The target is an SCP2 sterol-binding domain-containing protein from Rhodobacterales. The site on it combines a largely hydrophobic helical patch with neighboring loops and strands, and the binder is an 83-residue helical minibinder.

Target sequence: MSDIITDAVETMNRKIAGRSFDYKVRFELPGEGVFVVDENGARIADEAGDVTLKAKPKVFAAIADGSQNPAAAVMLGKLKISGDMSLALKIGALFG

Starting binder: MSKELKKLYKIAEKQGGFAVEAFSLAIYYLKKGDRELAKEVIKEFINNMEEQIKDIENKPKEKDYAEFLKEEVKLAKEFLKAL

The predicted pose of the binder on its target:
């Protein structure tokens, strides 16, 4: 359903409200689309980022609600990360 | 748990990557007496990391991350051998 990306963007905007960061994260949700997060918030866009996160929507939802540890998701092959190393290793801070 | 496994776990913990998650799960199974499942956890982790390394290692901006994942794999192979 095409509204999964819209829901993800809305959720991310709530999580990052009032936070500041100076890098761009590209989220790829296979079969659903792409959104980005940067200093201006989360938005639907197919743009490159400093780091890219790829996972199924349920995996991102579980990470967001705390039921899935992001590092464990990478270990299990559920989450794929590419891009800047220091940002890739700080992924827990983005969700937390 | 052997001294070698404890040493490798500490290294993984300090690296702050993904190997520590795999080692923790493997240690859990080892303490349950299931050495073969502990080995399978580590083998699967190595597989997953090697696939991700292949996807990124030839991209210049990913070089440091690819090298980090290669170090994680090297550590995991040592852990598997010590199991």
């Amino acid at each position: 359903m095409s509204d999964i990306i819209t829901d993800a963007v809305e959720t991310m905007n709530r999580k990052i409200a009032g936070r500041s960061f100076d890098y761009k994260v590209r989220f790829e949700l296979p079969g659903e689309g792409v959104f980005v997060v940067d200093e201006n918030g989360a938005r639907i866009a197919d743009e490159a980022g400093d780091v890219t996160l790829k996972a199924k929507p349920k995996v991102f939802a579980a990470i967001a609600d705390g039921s899935q540890n992001p590092a464990a998701a990478v270990m299990l092959g559920k989450l794929k990360i590419s891009g800047d190393m220091s940002l890739a290793l700080k992924i827990g801070a983005l969700f937390g | 748990m052997s001294k070698e496994l404890k040493k490798l776990y500490k290294i993984a913990e300090k690296q702050g990557g993904f190997a520590v998650e795999a080692f923790s799960l493997a240690i859990y199974y080892l303490k349950k007496g299931d050495r073969e499942l502990a080995k399978e956890v580590i083998k699967e982790f190595i597989n997953n990391m090697e696939e991700q390394i292949k996807d990124i290692e030839n991209k210049p901006k990913e070089k440091d991350y690819a090298e980090f994942l290669k170090e994680e794999v090297k550590l995991a192979k040592e852990f598997l051998k010590a199991l």

Every structure and binding outcome here is computed, and none has been measured.

At the start, the binder's second helix sets Phe18, Glu21 and Ala22 against the patch around the target's Ala71 and Met75. Its third helix contributes Phe45, Asn48, Met49 and Gln52, a loop supplies Glu62, and the fourth helix gathers Asp64, Tyr65 and Phe68 around the target's Met85. Each mutant is made from, and compared with, the best design so far, which we'll call the template.

Could aspartate in place of Glu51 give the binder a tighter hold on the target? No, the predicted hold is looser. Glu51, in the third helix, has no steady contact with the target, yet the mutant has no reliable bound position. Aspartate is less comfortable in helices than glutamate, but the contacts don't explain the loss.

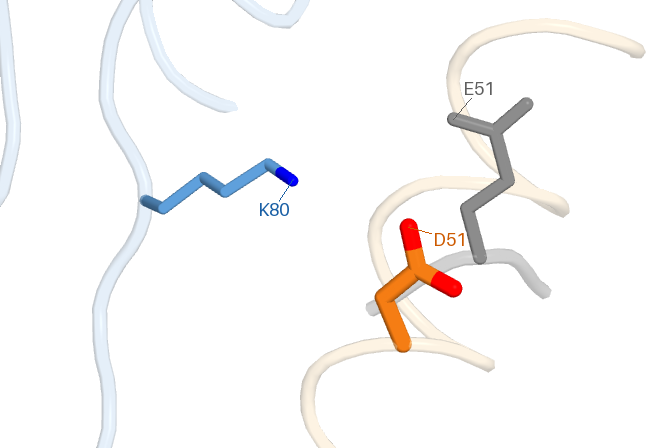
Aspartate in place of Glu51 near the target's Lys80, with the old side chain in gray, the new one in orange and the target in blue. Here and below, any dashes link polar atoms that lie close in one sampled model; only those that persist from model to model count as bonds in the text.

Is the mutant with methionine in place of Glu62 an improvement over the template? No, it's a big step backward in predicted binding. Glu62 rests on the target's Ser82 and Gly83 and hydrogen-bonds to the Gly83 backbone. With methionine, the binder's placement becomes uncertain, perhaps because a long, greasy side chain suits this polar spot badly.

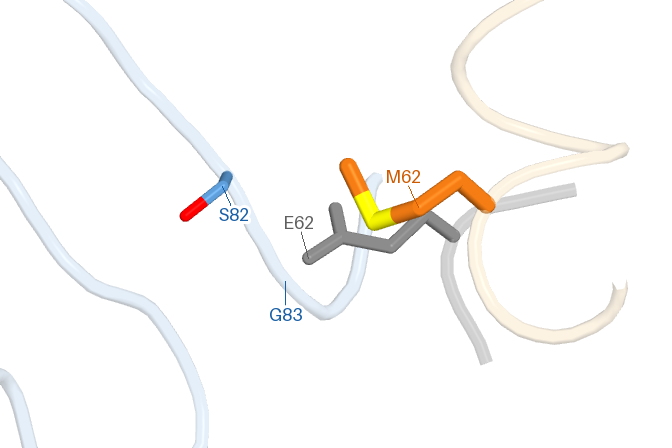
Methionine in place of Glu62, beside the target's Ser82 and Gly83.

How do isoleucine in place of Glu21, arginine in place of Gln52 and leucine in place of Phe68 look for binding? Poor: modelled binding deteriorates sharply. In the template, Glu21 lies against the target's Ala71, Ala72 and Met75, Gln52 against its Lys80, and Phe68 against its Met85 and Leu89. No convincing complex emerges for the mutant. Arginine may be repelled by that lysine, though any of the three mutations could be responsible.

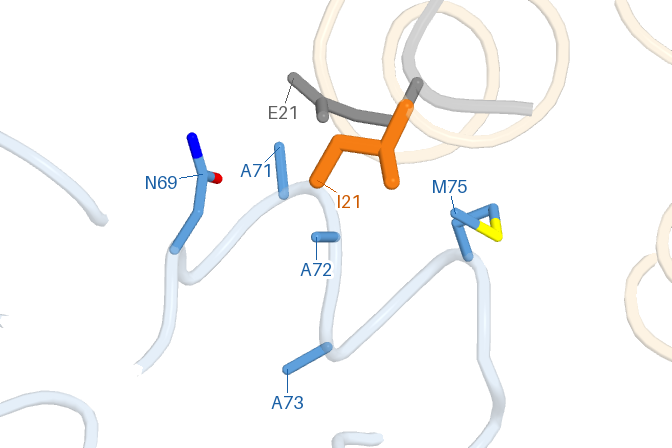
Isoleucine in place of Glu21, overlaid on the template's pose, with the target's Asn69, Ala71, Ala72, Ala73 and Met75.

Would you keep or drop the mutant with valine in place of Glu21? Drop it, since predicted binding suffers badly. The binder no longer docks in a dependable way. Valine is short and branches next to the backbone, so it may fail to reach along the target's Ala71, Ala72 and Met75 as glutamate does. The previous mutant's isoleucine shares that branching.

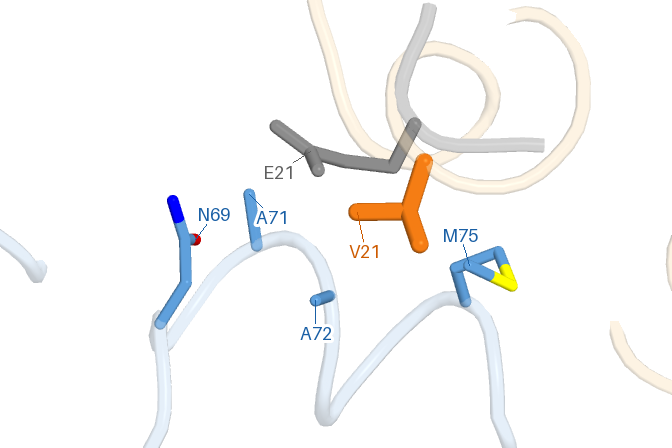
Valine in place of Glu21, overlaid on the template's pose, with the target's Asn69, Ala71, Ala72 and Met75.

Do tyrosine in place of Phe18, tryptophan in place of Asp55 and alanine in place of Glu78 improve complementarity at the interface? Yes, computed binding improves. Tyr18 keeps phenylalanine's contacts with the target's Ala71, Val74 and Leu89, and position 78 has no steady contact before or after. Asp55 only grazes the target's Lys80, whereas Trp55 spreads over its Lys54, Lys80, Ile81 and Ser82.

Nearby, the binder's Gln52 gains a hydrogen bond to the backbone of the target's Ile81, and Ile56 settles on the target's Ser82. A broad ring lying across a strand surface and the hydrocarbon stems of lysines is a plausible source of the gain, although no mutant isolates it. All three mutations enter the template.

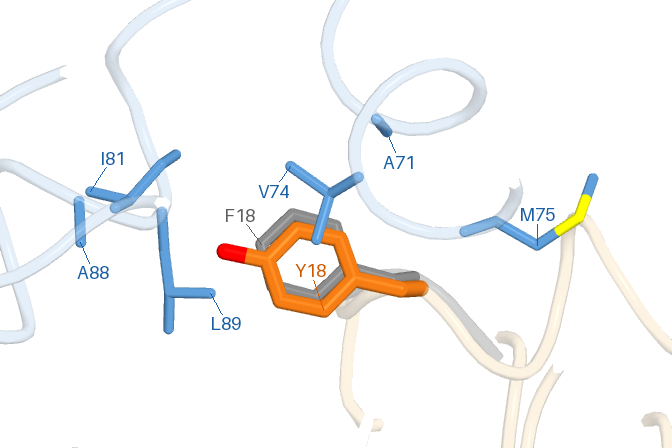
Tyrosine in place of Phe18, among the target's Ala71, Val74, Met75, Ile81, Ala88 and Leu89.

Does the mutant with lysine in place of Glu50 lose affinity for the target? No, predicted affinity is preserved. Neither side chain makes lasting contact from this third-helix position, which probably explains why reversing the charge matters so little. The template keeps Glu50.

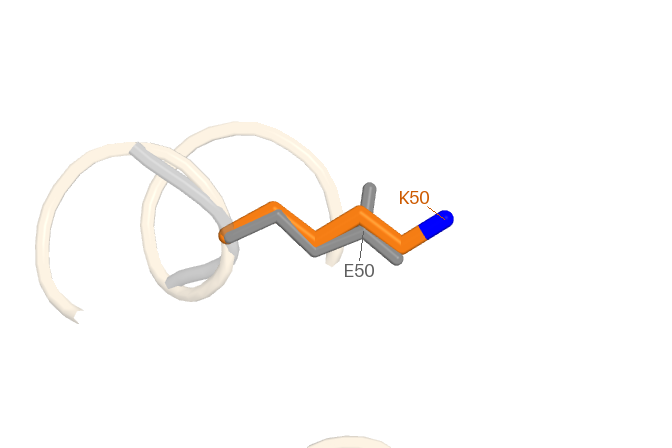
Lysine in place of Glu50, with no target residue close enough to draw.

Could isoleucine in place of Tyr18, threonine in place of Asn48 and tryptophan in place of Tyr65 tighten the binder's hold? No, the modelled hold is far looser. Tyr18 covers the helical patch, Asn48 hydrogen-bonds to the backbone of the target's Met75 and Leu76, and Tyr65 fits against the target's Ile81, Met85 and Ala88. The mutant can't be placed with confidence. A lost ring, a shorter polar reach or crowding by tryptophan could each contribute.

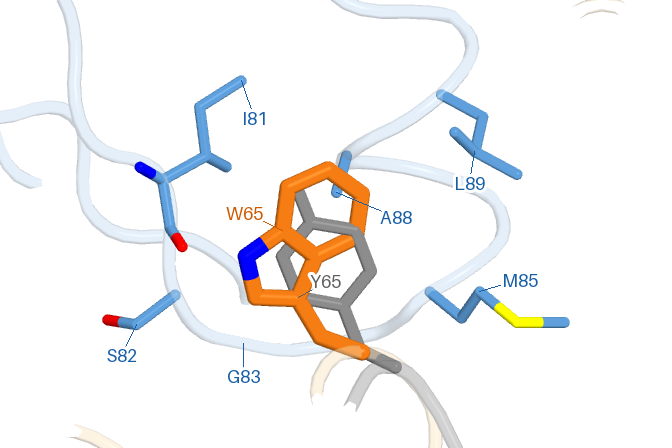
Tryptophan in place of Tyr65, overlaid on the template's pose, with target residues including Ile81, Met85 and Ala88.

Is alanine in place of Glu62 an improvement over the template? Yes, it's a predicted improvement. Ala62 merely brushes the target's Ser82 and Gly83, and the hydrogen bond is gone, so the contacts don't account for the gain. Perhaps glutamate pays more to shed its water than the bond returns, and alanine avoids that cost without methionine's bulk. Ala62 is carried forward.

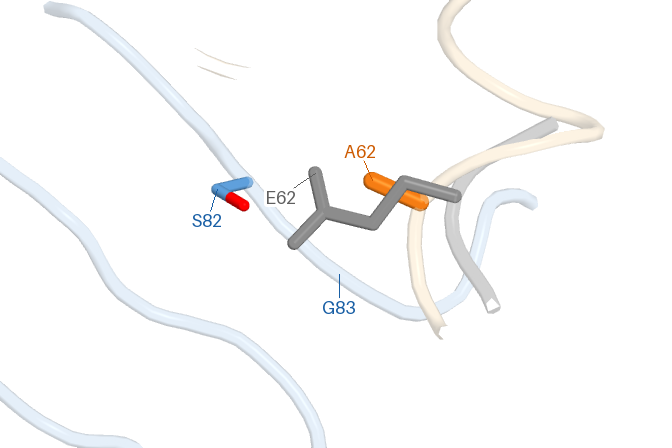
Alanine in place of Glu62, beside the target's Ser82 and Gly83.

How does phenylalanine in place of Gln52 look for binding? Poor, with a steep fall in the prediction. Gln52 leans on the target's Lys80 and hydrogen-bonds to its Ile81 backbone, while the mutant finds no clear binding arrangement. Phenylalanine's side chain cannot make that bond and may also be too bulky for the space.

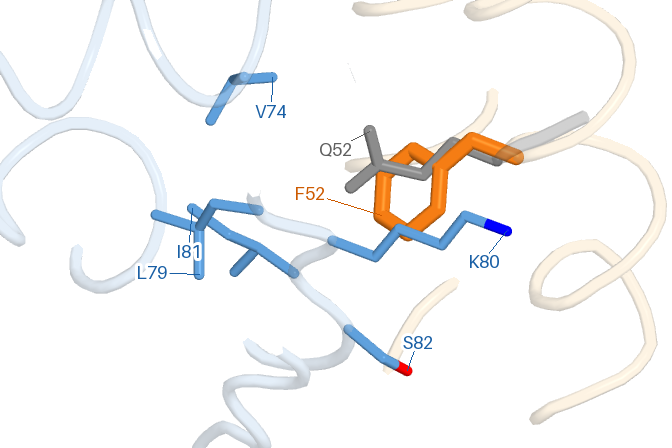
Phenylalanine in place of Gln52, overlaid on the template's pose, with the target's Val74, Leu79, Lys80, Ile81 and Ser82.

Would you keep a mutant with lysine in place of Asn48, lysine in place of Trp55 and leucine in place of Asp64? Drop it: binding is expected to suffer greatly. The template uses Asn48 for backbone hydrogen bonds, Trp55 to cover the strands and Asp64 to touch the target's Met85. No trustworthy pose remains. New positive charge near the target's Lys54 and Lys80 is one suspect, but the three effects can't be separated.

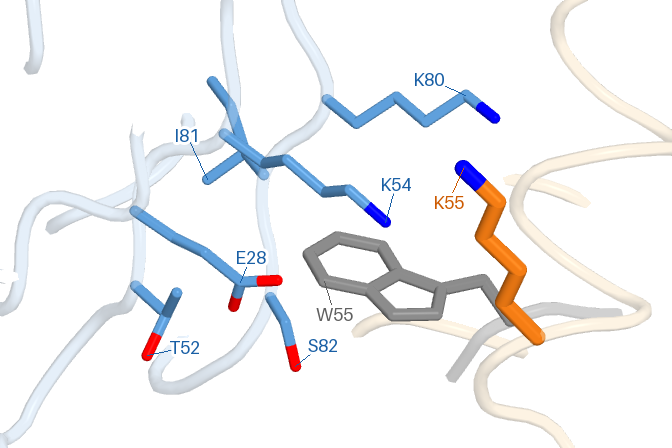
Lysine in place of Trp55, overlaid on the template's pose, with target residues including Lys54, Lys80, Ile81 and Ser82.

Does asparagine in place of Gln52 improve complementarity with the target? Yes, predicted binding improves. Asn52 retains both the contact with the target's Lys80 and the hydrogen bond to its Ile81 backbone, and the binder's Trp55 now also reaches the target's Thr52. The same amide on a side chain one carbon shorter may let the helix sit more snugly. Asn52 joins the template.

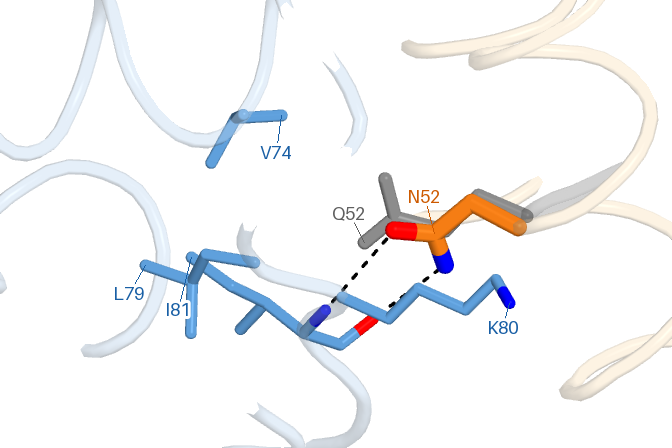
Asparagine in place of Gln52, with the target's Val74, Leu79, Lys80 and Ile81.

Does the binder lose affinity with methionine in place of Ile56, glutamine in place of Lys61 and isoleucine in place of Phe68? Yes, a great deal of computed affinity is lost. Ile56 sits on the target's Ser82, the loop residue Lys61 skims its Gly83 and Asp84, and Phe68 covers its Met85 and Leu89. The mutant's docking is unresolved. As with the earlier leucine, removing the ring at position 68 may leave a hydrophobic gap, but both mutants carry other changes.

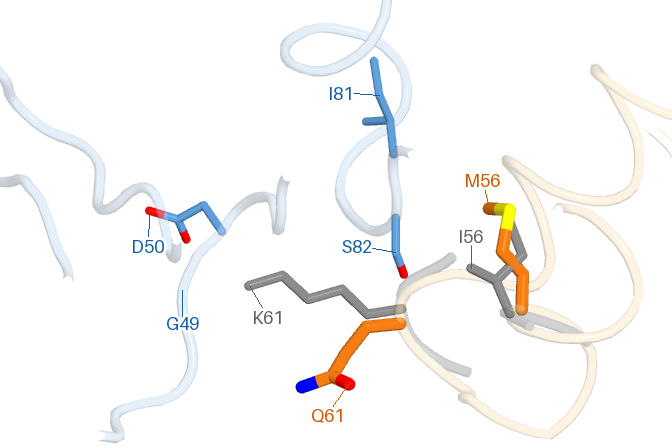
Glutamine in place of Lys61 and methionine in place of Ile56, overlaid on the template's pose, with the target's Gly49, Asp50, Ile81 and Ser82.

Could aspartate in place of Glu51 give the present template a tighter hold? No, the predicted hold stays similar. Both side chains only graze the target's Lys80, and Glu51 stays. The same mutation hurts the starting design, so the improved interface may be better able to absorb a small disturbance.

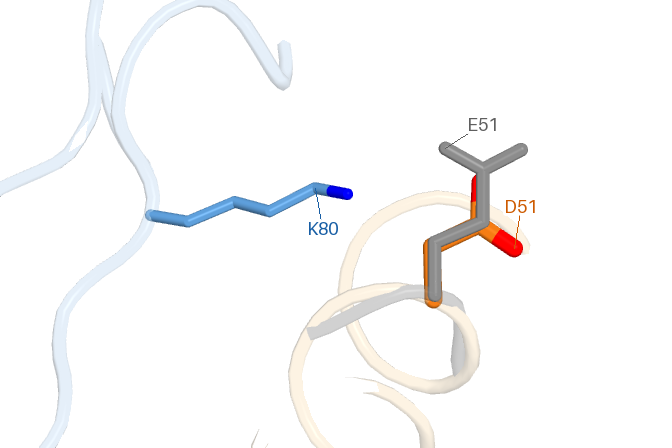
Aspartate in place of Glu51, near the target's Lys80.

Is the mutant with tryptophan in place of Tyr18, glutamine in place of Glu21 and valine in place of Asn52 an improvement? No, modelled binding takes a large step backward. In the template, Tyr18 meets the target's Ala71 and Val74, Glu21 meets its Ala71 and Met75, and Asn52 bonds to its Ile81 backbone. The mutant yields no credible complex. Valine's side chain cannot supply that bond, though the larger ring or the lost charge could also matter.

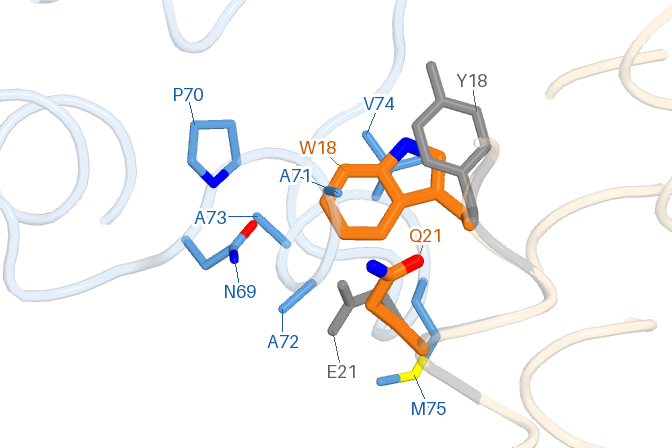
Tryptophan in place of Tyr18 and glutamine in place of Glu21, overlaid on the template's pose, with the target's Asn69 through Met75.

How does glutamate in place of Pro60 look for binding? Unremarkable, with predicted binding about the same. Neither residue steadily engages the target from this loop, and proline's rigidity appears dispensable. The template is unchanged.

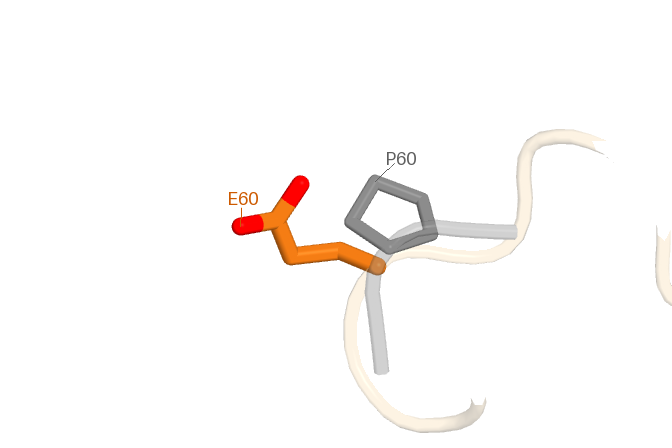
Glutamate in place of Pro60, with no target residue near enough to show.

Would you keep or drop glutamate in place of Gly16? Either way, as computed binding hardly shifts. This loop position has no stable contact with either residue. The binder's Tyr18 regains a contact with the target's Leu89, without evident benefit, and the template keeps Gly16.

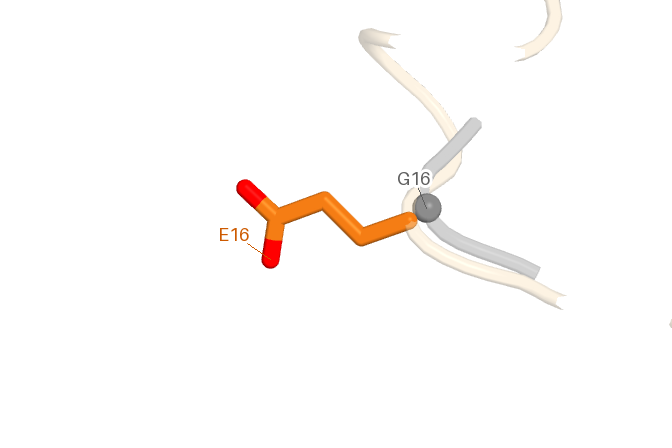
Glutamate in place of Gly16, with no target residue within drawing range.

Do serine in place of Phe45, tyrosine in place of Glu51 and glutamate in place of Lys61 improve complementarity? No, predicted binding is far worse. Phe45 presses on the target's Met75, while Glu51 and Lys61 make only glancing contacts. The mutant has no well-defined position on the target. Serine may strip away useful hydrophobic packing, and Glu61 may be repelled by the target's Asp84, but neither mutation is tested alone.

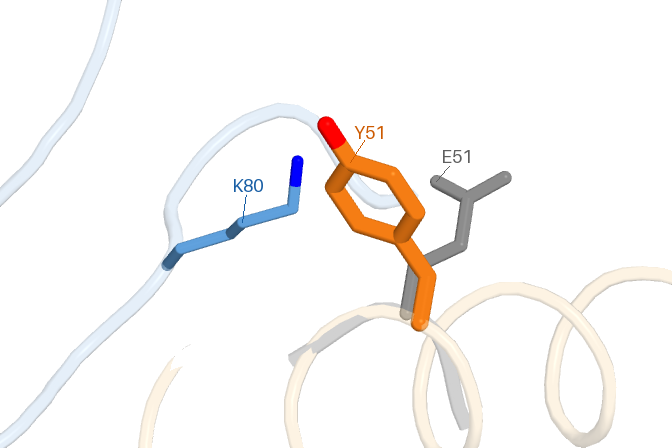
Tyrosine in place of Glu51, overlaid on the template's pose, near the target's Lys80.

The best design overall carries Tyr18, Asn52, Trp55, Ala62 and Ala78. It is predicted to bind far better than the starting binder, and its interface is modelled with confidence.

Final binder: MSKELKKLYKIAEKQGGYAVEAFSLAIYYLKKGDRELAKEVIKEFINNMEENIKWIENKPKAKDYAEFLKEEVKLAKAFLKAL

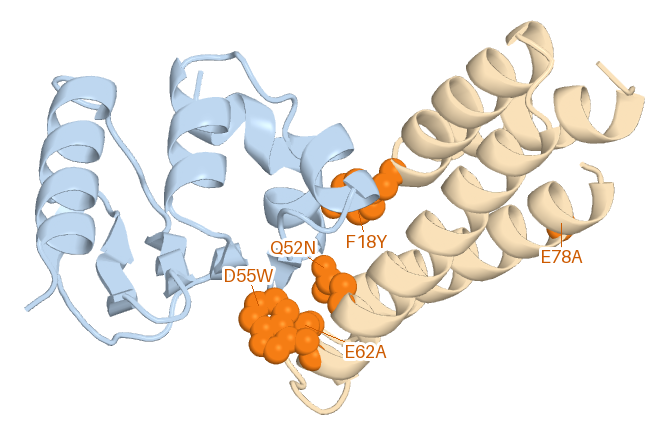
The final complex, with the target in pale blue, the binder in pale orange and the side chains that differ from the start as orange spheres.

So what does this target want from a binder? The predictions favor hydrophobic cover for its helical patch. The binder's Tyr18, Ala22, Phe45 and Met49, helped by the long side chain of Glu21, cover the target's Ala71, Val74 and Met75. The binder's aromatic Tyr65 and Phe68 join Asp64 around the target's Met85. Where the target offers backbone, short amides at binder positions 48 and 52 provide hydrogen bonds. The favored design also lays a broad aromatic at position 55 across the strands, with Ile56 beside it, and keeps position 62 small.

The clearest things to avoid in the binder are valine at 21, phenylalanine at 52 and methionine at 62, each predicted to be very damaging by itself. The predictions also disfavor removing the interface's aromatic rings or putting positive charge opposite the target's lysines, though that evidence comes only from combined mutations. Binder positions 16, 50 and 60, which lack steady contacts, accept the charged residues tried with little predicted effect.